# Side-chain replacements in a minibinder against ribonuclease VapC

The target is ribonuclease VapC from Terriglobia.

Target sequence: MSSLYFDTAYVGKCYLNEPDSATVRELARSAERVHTSALCIAEFSCALHRKVREGSLEQRDARKLADFFLEDVANETWNLVPVSDRILRQVDTLIRRLPKSLPLRTGDAIHIVSAIEAGFPEIWTNDRHLLAAAAHFGIKGRSV

Starting binder sequence: KKYSSLNYGKAGEKYKDDPDEYVKYVKEEAKNLSKEDRRKVVRAALKAMLYENLGNHEAYDEAEELLDEYLEEVDEE

Here is the predicted structure of the unmutated complex.
């Protein structure tokens, strides 16, 4: 495996102890490069804040994890696909083609478009709506 | 990705309750590296110690303190 695309939840698993975190960390370690959207910076920050609000993560730990994540962006552990005007216009195009029965949130749509634009055949995610939408647009959703 | 935190998952899990042994392992991994690369190894190793010790700060704080001391010694070489 040379390069993979992770959504934010998959990047986040590398910093946490969810049931599949060890497997996801090993998947990321074995890849030549791991890509995600630049949106991940915002989404991960929000995800850590939500865990603090819910009581599943102490604020002290969340601050350290956020700092380490930004270090990992700077040292290219995560390779970021920019959230450009072009990406956002392609999200609009994708959403217009989405069946009315399929919900898809803004962040998930950005991840799908970013993975397609960067030429990835697959996107790693646990999100059921993202998985369903990915299949509709010819990119394979995968989970460990 | 040479000094990625992802390379310390197994060691972090193995030594999560033993900061002295973890620090010994990290120093051995770093001993033949440049000063800059030793800092990168220490940072990578601390991340693994953190996610193995979320909500249980003693082992992480001890490892951080010992590795900070190590880096001070490295800076004075």

All structures and effects described here are computed, by comparing predicted interfaces, and none is measured.

## L50H, Y51N and Y60F

Together, L50H, Y51N and Y60F leave predicted affinity about level with that of the parent sequence, which is kept. In binder helix 3, His50 preserves the packing of leucine against target Lys64, Leu65 and Phe68 and adds a hydrogen bond to target Asp61. Binder Asn51 still contacts target Tyr15 and Asn17, but loses the tyrosine's hold on target Arg25. In helix 4, Phe60 only grazes target Lys64, against which Tyr60 packs. Gains and losses may cancel, although this mutant cannot separate them.

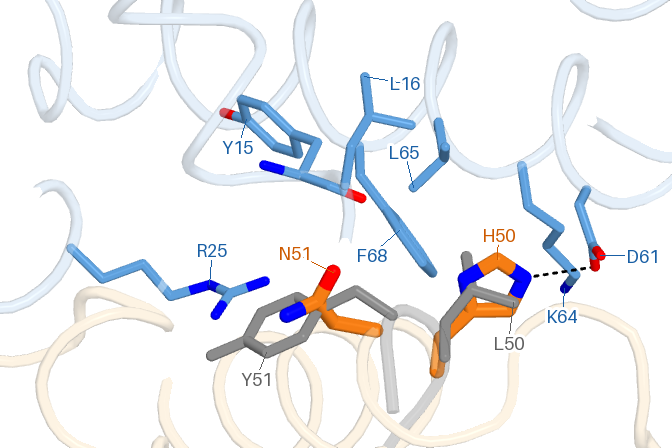
Y51N and L50H near target Tyr15, Arg25, Asp61 and Phe68, with old side chains in gray, new ones in orange and target residues in blue. Each close-up shows one of several predicted models, with close polar atoms joined by dashes; the text follows the consensus of the predictions, so the two can differ.

## H57D

H57D lowers computed binding, and the parent sequence stays. Binder His57, in helix 4, hydrogen-bonds to target Glu58 and Asp61 and rests against target Arg60. Aspartate forms a salt bridge with that arginine but puts a negative charge beside both acidic residues. Repulsion and the lost hydrogen bonds probably outweigh the new ion pair.

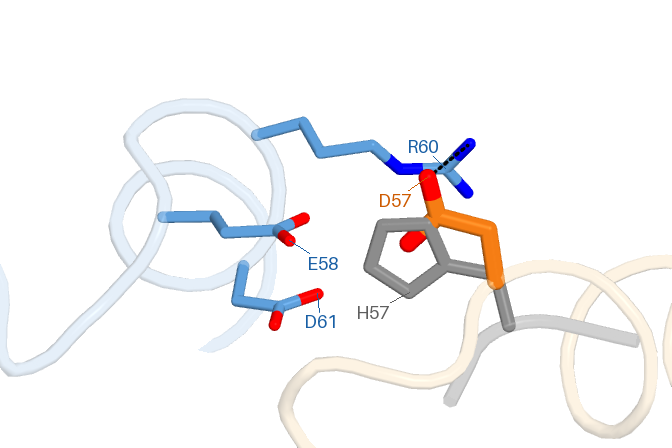
H57D with target Glu58, Arg60 and Asp61.

## Y51E

With Y51E, predicted affinity decreases, so the replacement is dropped. Glutamate keeps the packing against target Tyr15 and the backbone hydrogen bond with target Asn17, and exchanges the tyrosine's contacts with target Arg25 for a salt bridge. The contacts alone do not explain the decline. One possibility is that the bridge fails to repay the cost of partly shielding a carboxylate from water.

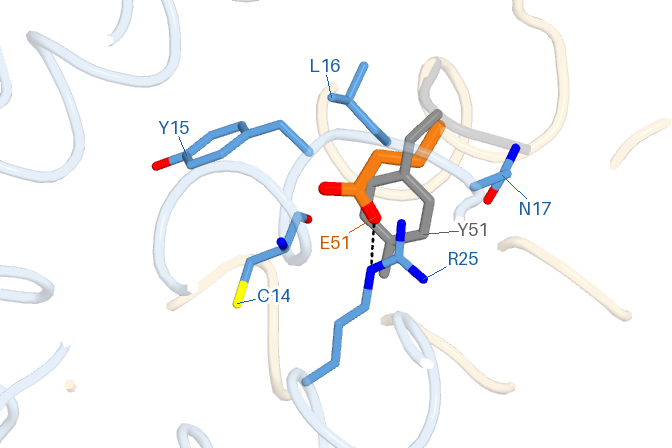
Y51E with target Tyr15, Leu16, Asn17 and Arg25.

## L46R

Computed binding goes down sharply with L46R, which is discarded. Binder Leu46, in helix 3, makes only glancing contact with target Phe68. The mutant's complex cannot be placed reliably, so its contacts offer no explanation. A long, charged side chain may disturb the binder's own packing or its approach to the target, but this is conjecture.

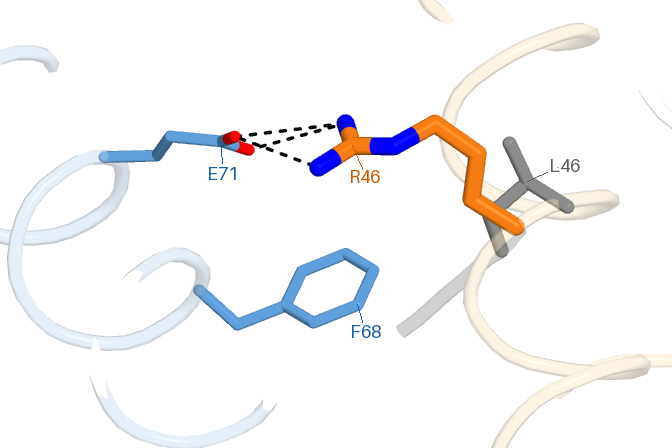
L46R with target Phe68 and Glu71.

## R43D

The R43D mutant has decreased predicted affinity and is not retained. Binder Arg43 reaches from helix 3 to lie against target Phe68 and form a salt bridge with target Glu71. Aspartate makes no consistent contact with the target. It is much shorter and has the same charge as the glutamate, which plausibly accounts for the loss.

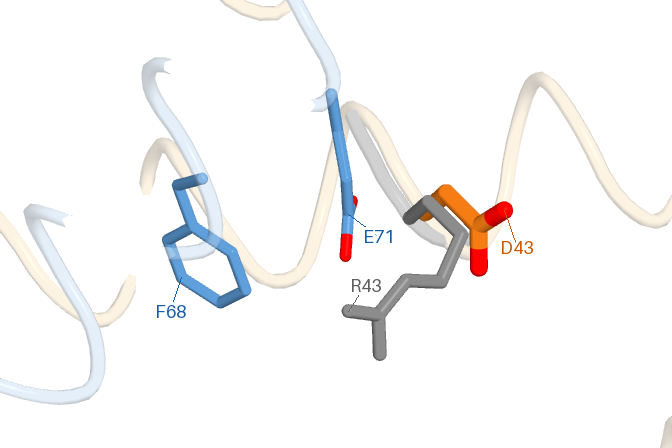
R43D with target Phe68 and Glu71.

## L54E

L54E brings a large decrease in predicted affinity, leaving the parent sequence in place. Binder Leu54 sits in the loop after helix 3 and packs against target Leu16, Leu57 and Asp61. Glutamate gives up this packing for a hydrogen bond to target Asn17, and neighbouring binder Gly55 loses its backbone hydrogen bond to target Asp61. A carboxylate is probably a poor match for a patch made of leucines and an acid.

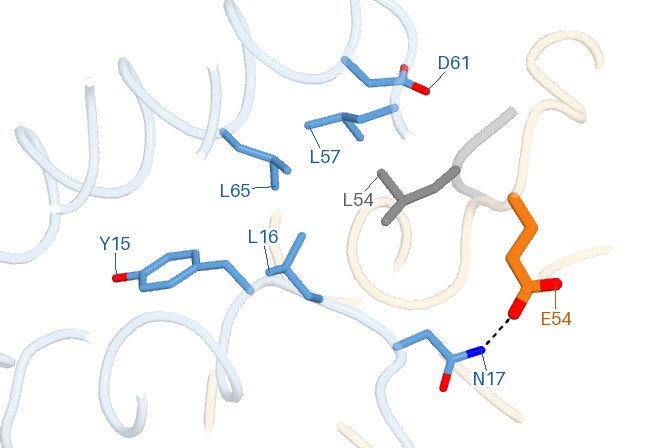
L54E with target Leu16, Asn17, Leu57 and Asp61.

## H57Y

Computed binding goes down with H57Y, and histidine is kept. The tyrosine lies against target Glu58 and Arg60 but makes none of the histidine's hydrogen bonds to target Glu58 and Asp61. Taken with H57D, this suggests that the site needs well-placed hydrogen-bond donors, for which ring packing is no substitute.

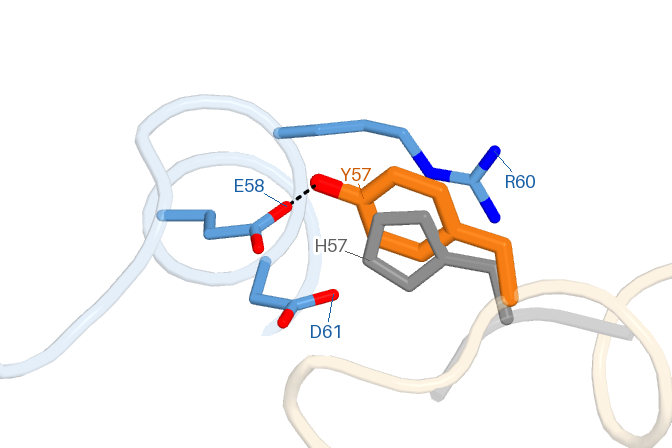
H57Y with target Glu58, Arg60 and Asp61.

## L50H

On its own, L50H increases predicted affinity, and this mutant becomes the parent sequence. Like leucine, the histidine packs against target Lys64, Leu65 and Phe68, and it also contacts and hydrogen-bonds to target Asp61. An imidazole ring appears well suited to this border between nonpolar surface and a carboxylate. Nearby, binder His57 gains a hydrogen bond to target Arg60, while binder Tyr51 and Leu54 lose their packing against target Tyr15 and Leu57, respectively. The same replacement gives no net gain alongside Y51N and Y60F, so that pair seems to offset it.

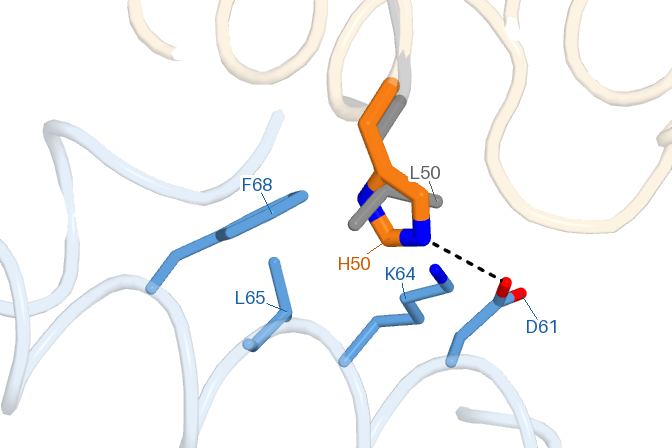
L50H with target Asp61, Lys64, Leu65 and Phe68.

## L6V, G55A and D61E

Combining L6V, G55A and D61E sends computed binding steeply down, and none is carried forward. In binder helix 1, Val6 still touches target Arg25 and Arg29 but, unlike leucine, falls short of target Ala28. Binder Ala55 lacks the backbone hydrogen bond that glycine makes to target Asp61, perhaps because alanine cannot adopt the same loop geometry. Binder Glu61 preserves the salt bridge to target Arg60, whereas the unchanged binder Lys47 loses its bridge to target Glu71. The decline cannot be assigned to any one replacement.

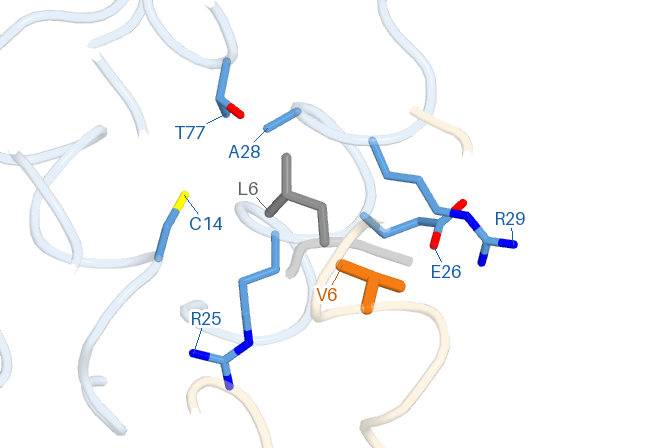
L6V with target Cys14, Arg25, Ala28 and Arg29.

## E52F

Predicted affinity is essentially unchanged by E52F, so the parent sequence stands. Binder Glu52, in helix 3, only brushes target Asn17, whereas phenylalanine packs against it. Adjacent binder Tyr51 regains contact with target Tyr15 but loses its hydrogen bond to target Arg25. The added ring seems to redistribute contacts at the rim of the interface without a net benefit.

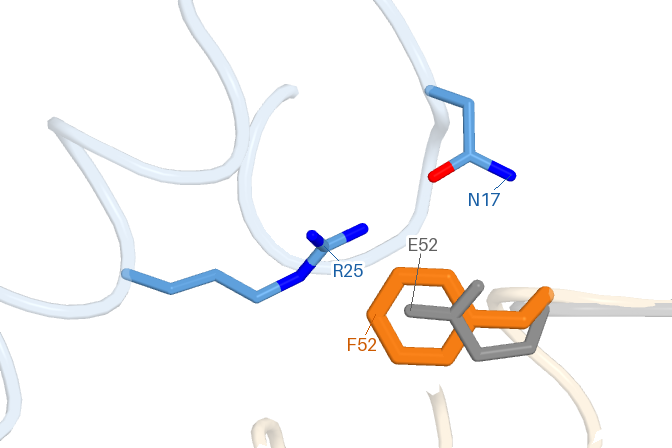
E52F with target Asn17 and Arg25.

## Y51H, E52H and D61W

Predicted affinity decreases when Y51H, E52H and D61W are made together, and the mutant is set aside. Binder His51 keeps the tyrosine's contacts with target Asn17 and Arg25 and adds packing against target Leu16. Binder His52 remains at the fringe of target Asn17. In helix 4, Trp61 lies against target Arg60 and Lys64 but cannot form the aspartate's salt bridge to that arginine. The missing ion pair is a plausible cause, though no mutant tests it separately.

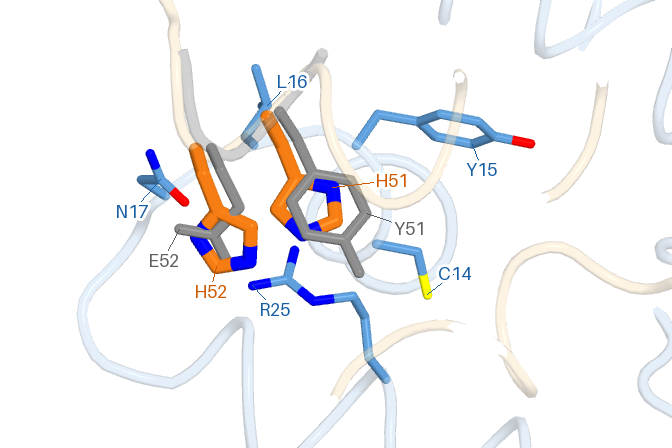
Y51H and E52H with target Tyr15, Leu16, Asn17 and Arg25.

## Y51N

Y51N leaves computed binding much as it is and is not adopted. Asparagine loses the tyrosine's packing and hydrogen bond with target Arg25, but packs against target Tyr15 and keeps the backbone hydrogen bond with target Asn17. Binder Leu54 also picks up contact with target Leu65. Position 51 therefore seems to need neither a large ring nor contact with the arginine, and a small neutral side chain is tolerated where glutamate is not.

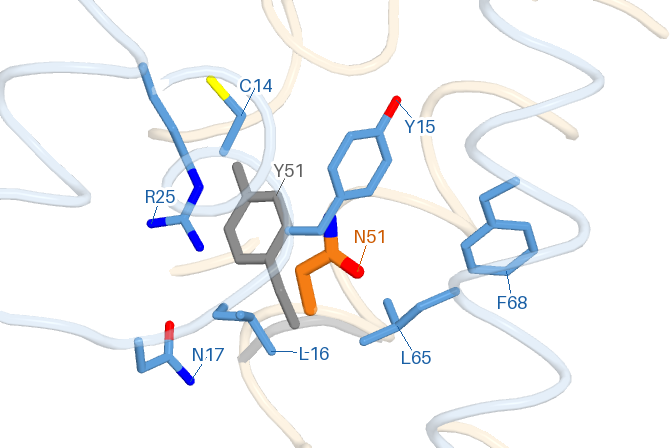
Y51N with target Tyr15, Leu16, Asn17 and Arg25.

## H57W

For H57W, predicted affinity decreases, and the parent sequence is retained. Binder His57 at this stage hydrogen-bonds to target Glu58, Arg60 and Asp61. Tryptophan packs against these residues but keeps only the hydrogen bond to the aspartate. As with H57D and H57Y, the replacement seems unable to reproduce the polar contacts of the compact imidazole, whose nitrogens can donate or accept.

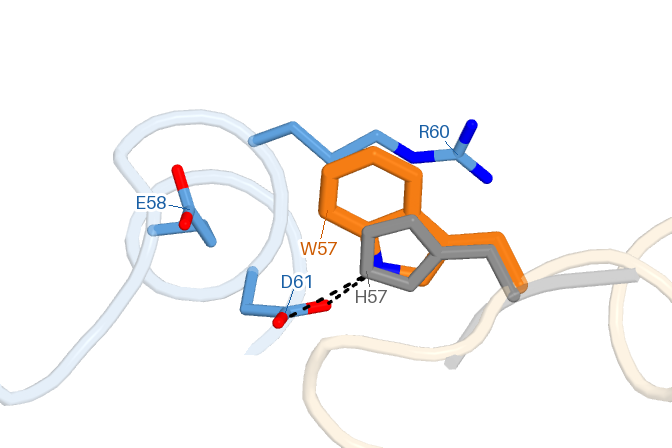
H57W with target Glu58, Arg60 and Asp61.

## Y51T, E52F and Y60F

Computed binding goes up with Y51T, E52F and Y60F, and all three enter the parent sequence. Binder Thr51 packs against target Tyr15 and Leu16, keeps the backbone hydrogen bond with target Asn17 and adds a hydrogen bond to the backbone of target Tyr15. It leaves target Arg25, against which binder Phe52 now packs. Binder Phe60 settles against target Lys64, which Tyr60 only grazes in the preceding parent sequence, and binder Leu54 shifts from target Leu16 to Leu57.

Since E52F alone has no clear effect, the replacements may cooperate, with the small threonine fitting close to the target backbone while the neighbouring ring covers the arginine. Neither Y51T nor Y60F is tested alone, so the gain belongs to the combination.

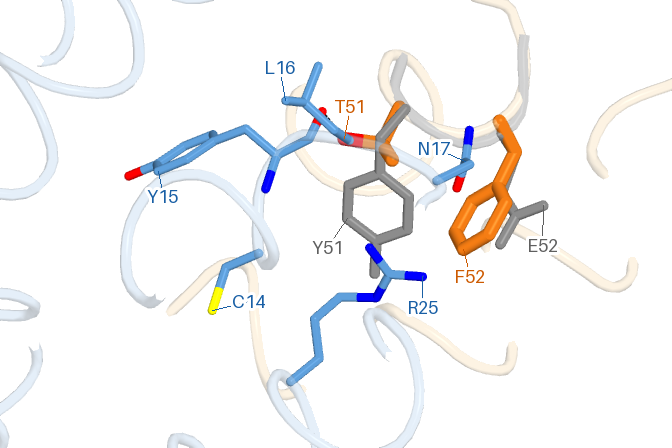
Y51T and E52F with target Tyr15, Leu16, Asn17 and Arg25.

## N7D

N7D makes no appreciable difference to predicted affinity and is left out. In binder helix 1, asparagine and aspartate alike are only marginally in contact with target Arg29. No salt bridge forms, presumably because the short side chain is poorly placed to reach it. Binder Lys1 also stops packing against that arginine, at no evident cost.

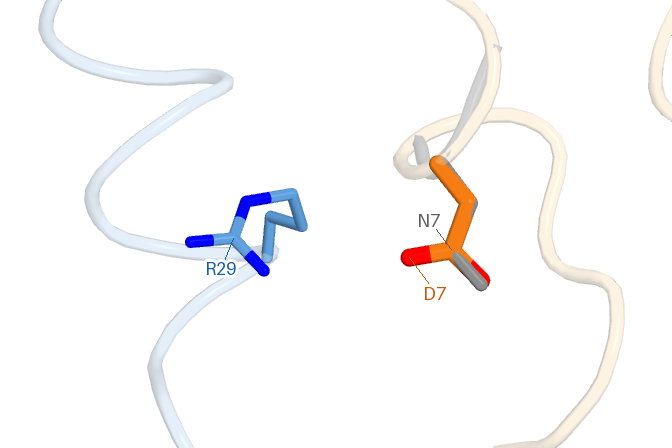
N7D with target Arg29.

## E76A

Computed binding holds steady with E76A, and the parent sequence is unchanged. Binder position 76 lies near the end of helix 4, where neither glutamate nor alanine makes lasting contact with the target. Removing a charge away from the interface is expected to matter little.

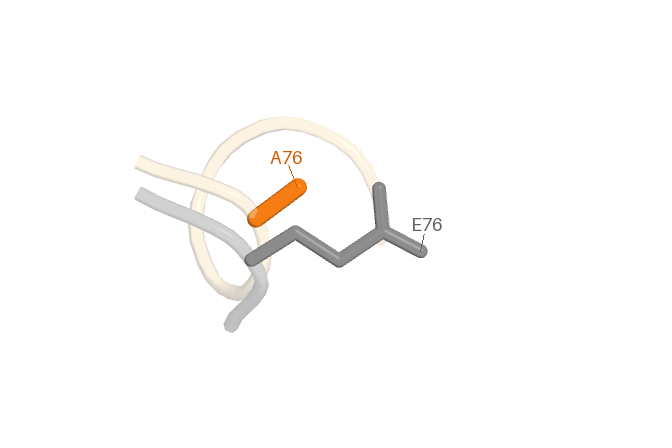
E76A, with no target residue close enough to be drawn.

## The best design and what VapC favors

The best design carries L50H, Y51T, E52F and Y60F. Its predicted affinity is far higher than that of the starting binder, and its interface is modelled with confidence.

Final binder sequence: KKYSSLNYGKAGEKYKDDPDEYVKYVKEEAKNLSKEDRRKVVRAALKAMHTFNLGNHEAFDEAEELLDEYLEEVDEE

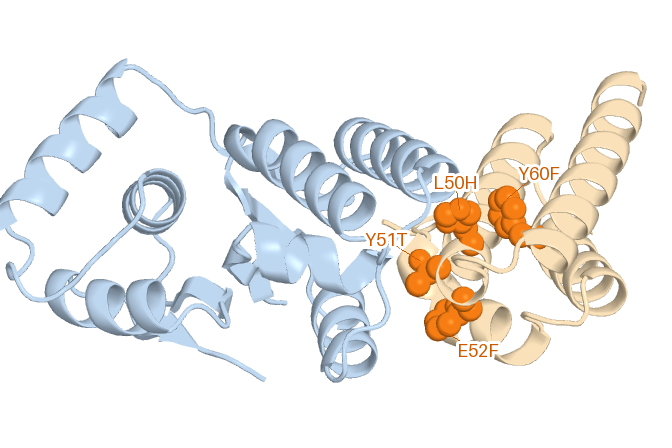
The whole final complex, with the target in pale blue, the binder in pale orange and side chains that differ from the start as orange spheres.

The predictions favor an interface centred on binder helix 3 and the loop after it. Position 50 does better with histidine than leucine, packing against target Leu65 and Phe68 while hydrogen-bonding to target Asp61. Position 51 suits a neutral polar residue beside target Tyr15 to Asn17, most favorably threonine in combination with binder Phe52 over target Arg25 and binder Phe60 against target Lys64. Position 54 favors a nonpolar side chain such as leucine, and position 57 prefers histidine to every alternative tried.

Complementary charges flank this centre. Binder Arg43 and Lys47 face target Glu71 and Asp72, while binder Asp61 and Glu64 face target Arg60 and Lys64. Further along, binder Lys1 hydrogen-bonds to the target backbone around Arg29, and binder Leu6 packs beside it. Of these residues, only Arg43 is tested singly. Binder Leu6, Gly55 and Asp61 are prudent to keep, although the evidence comes from combined replacements.

The predictions disfavor acidic residues at binder positions 43, 51, 54 and 57, larger rings at 57 and arginine at 46. A new salt bridge or hydrogen bond is not expected to help if it displaces good packing or sets like charges side by side.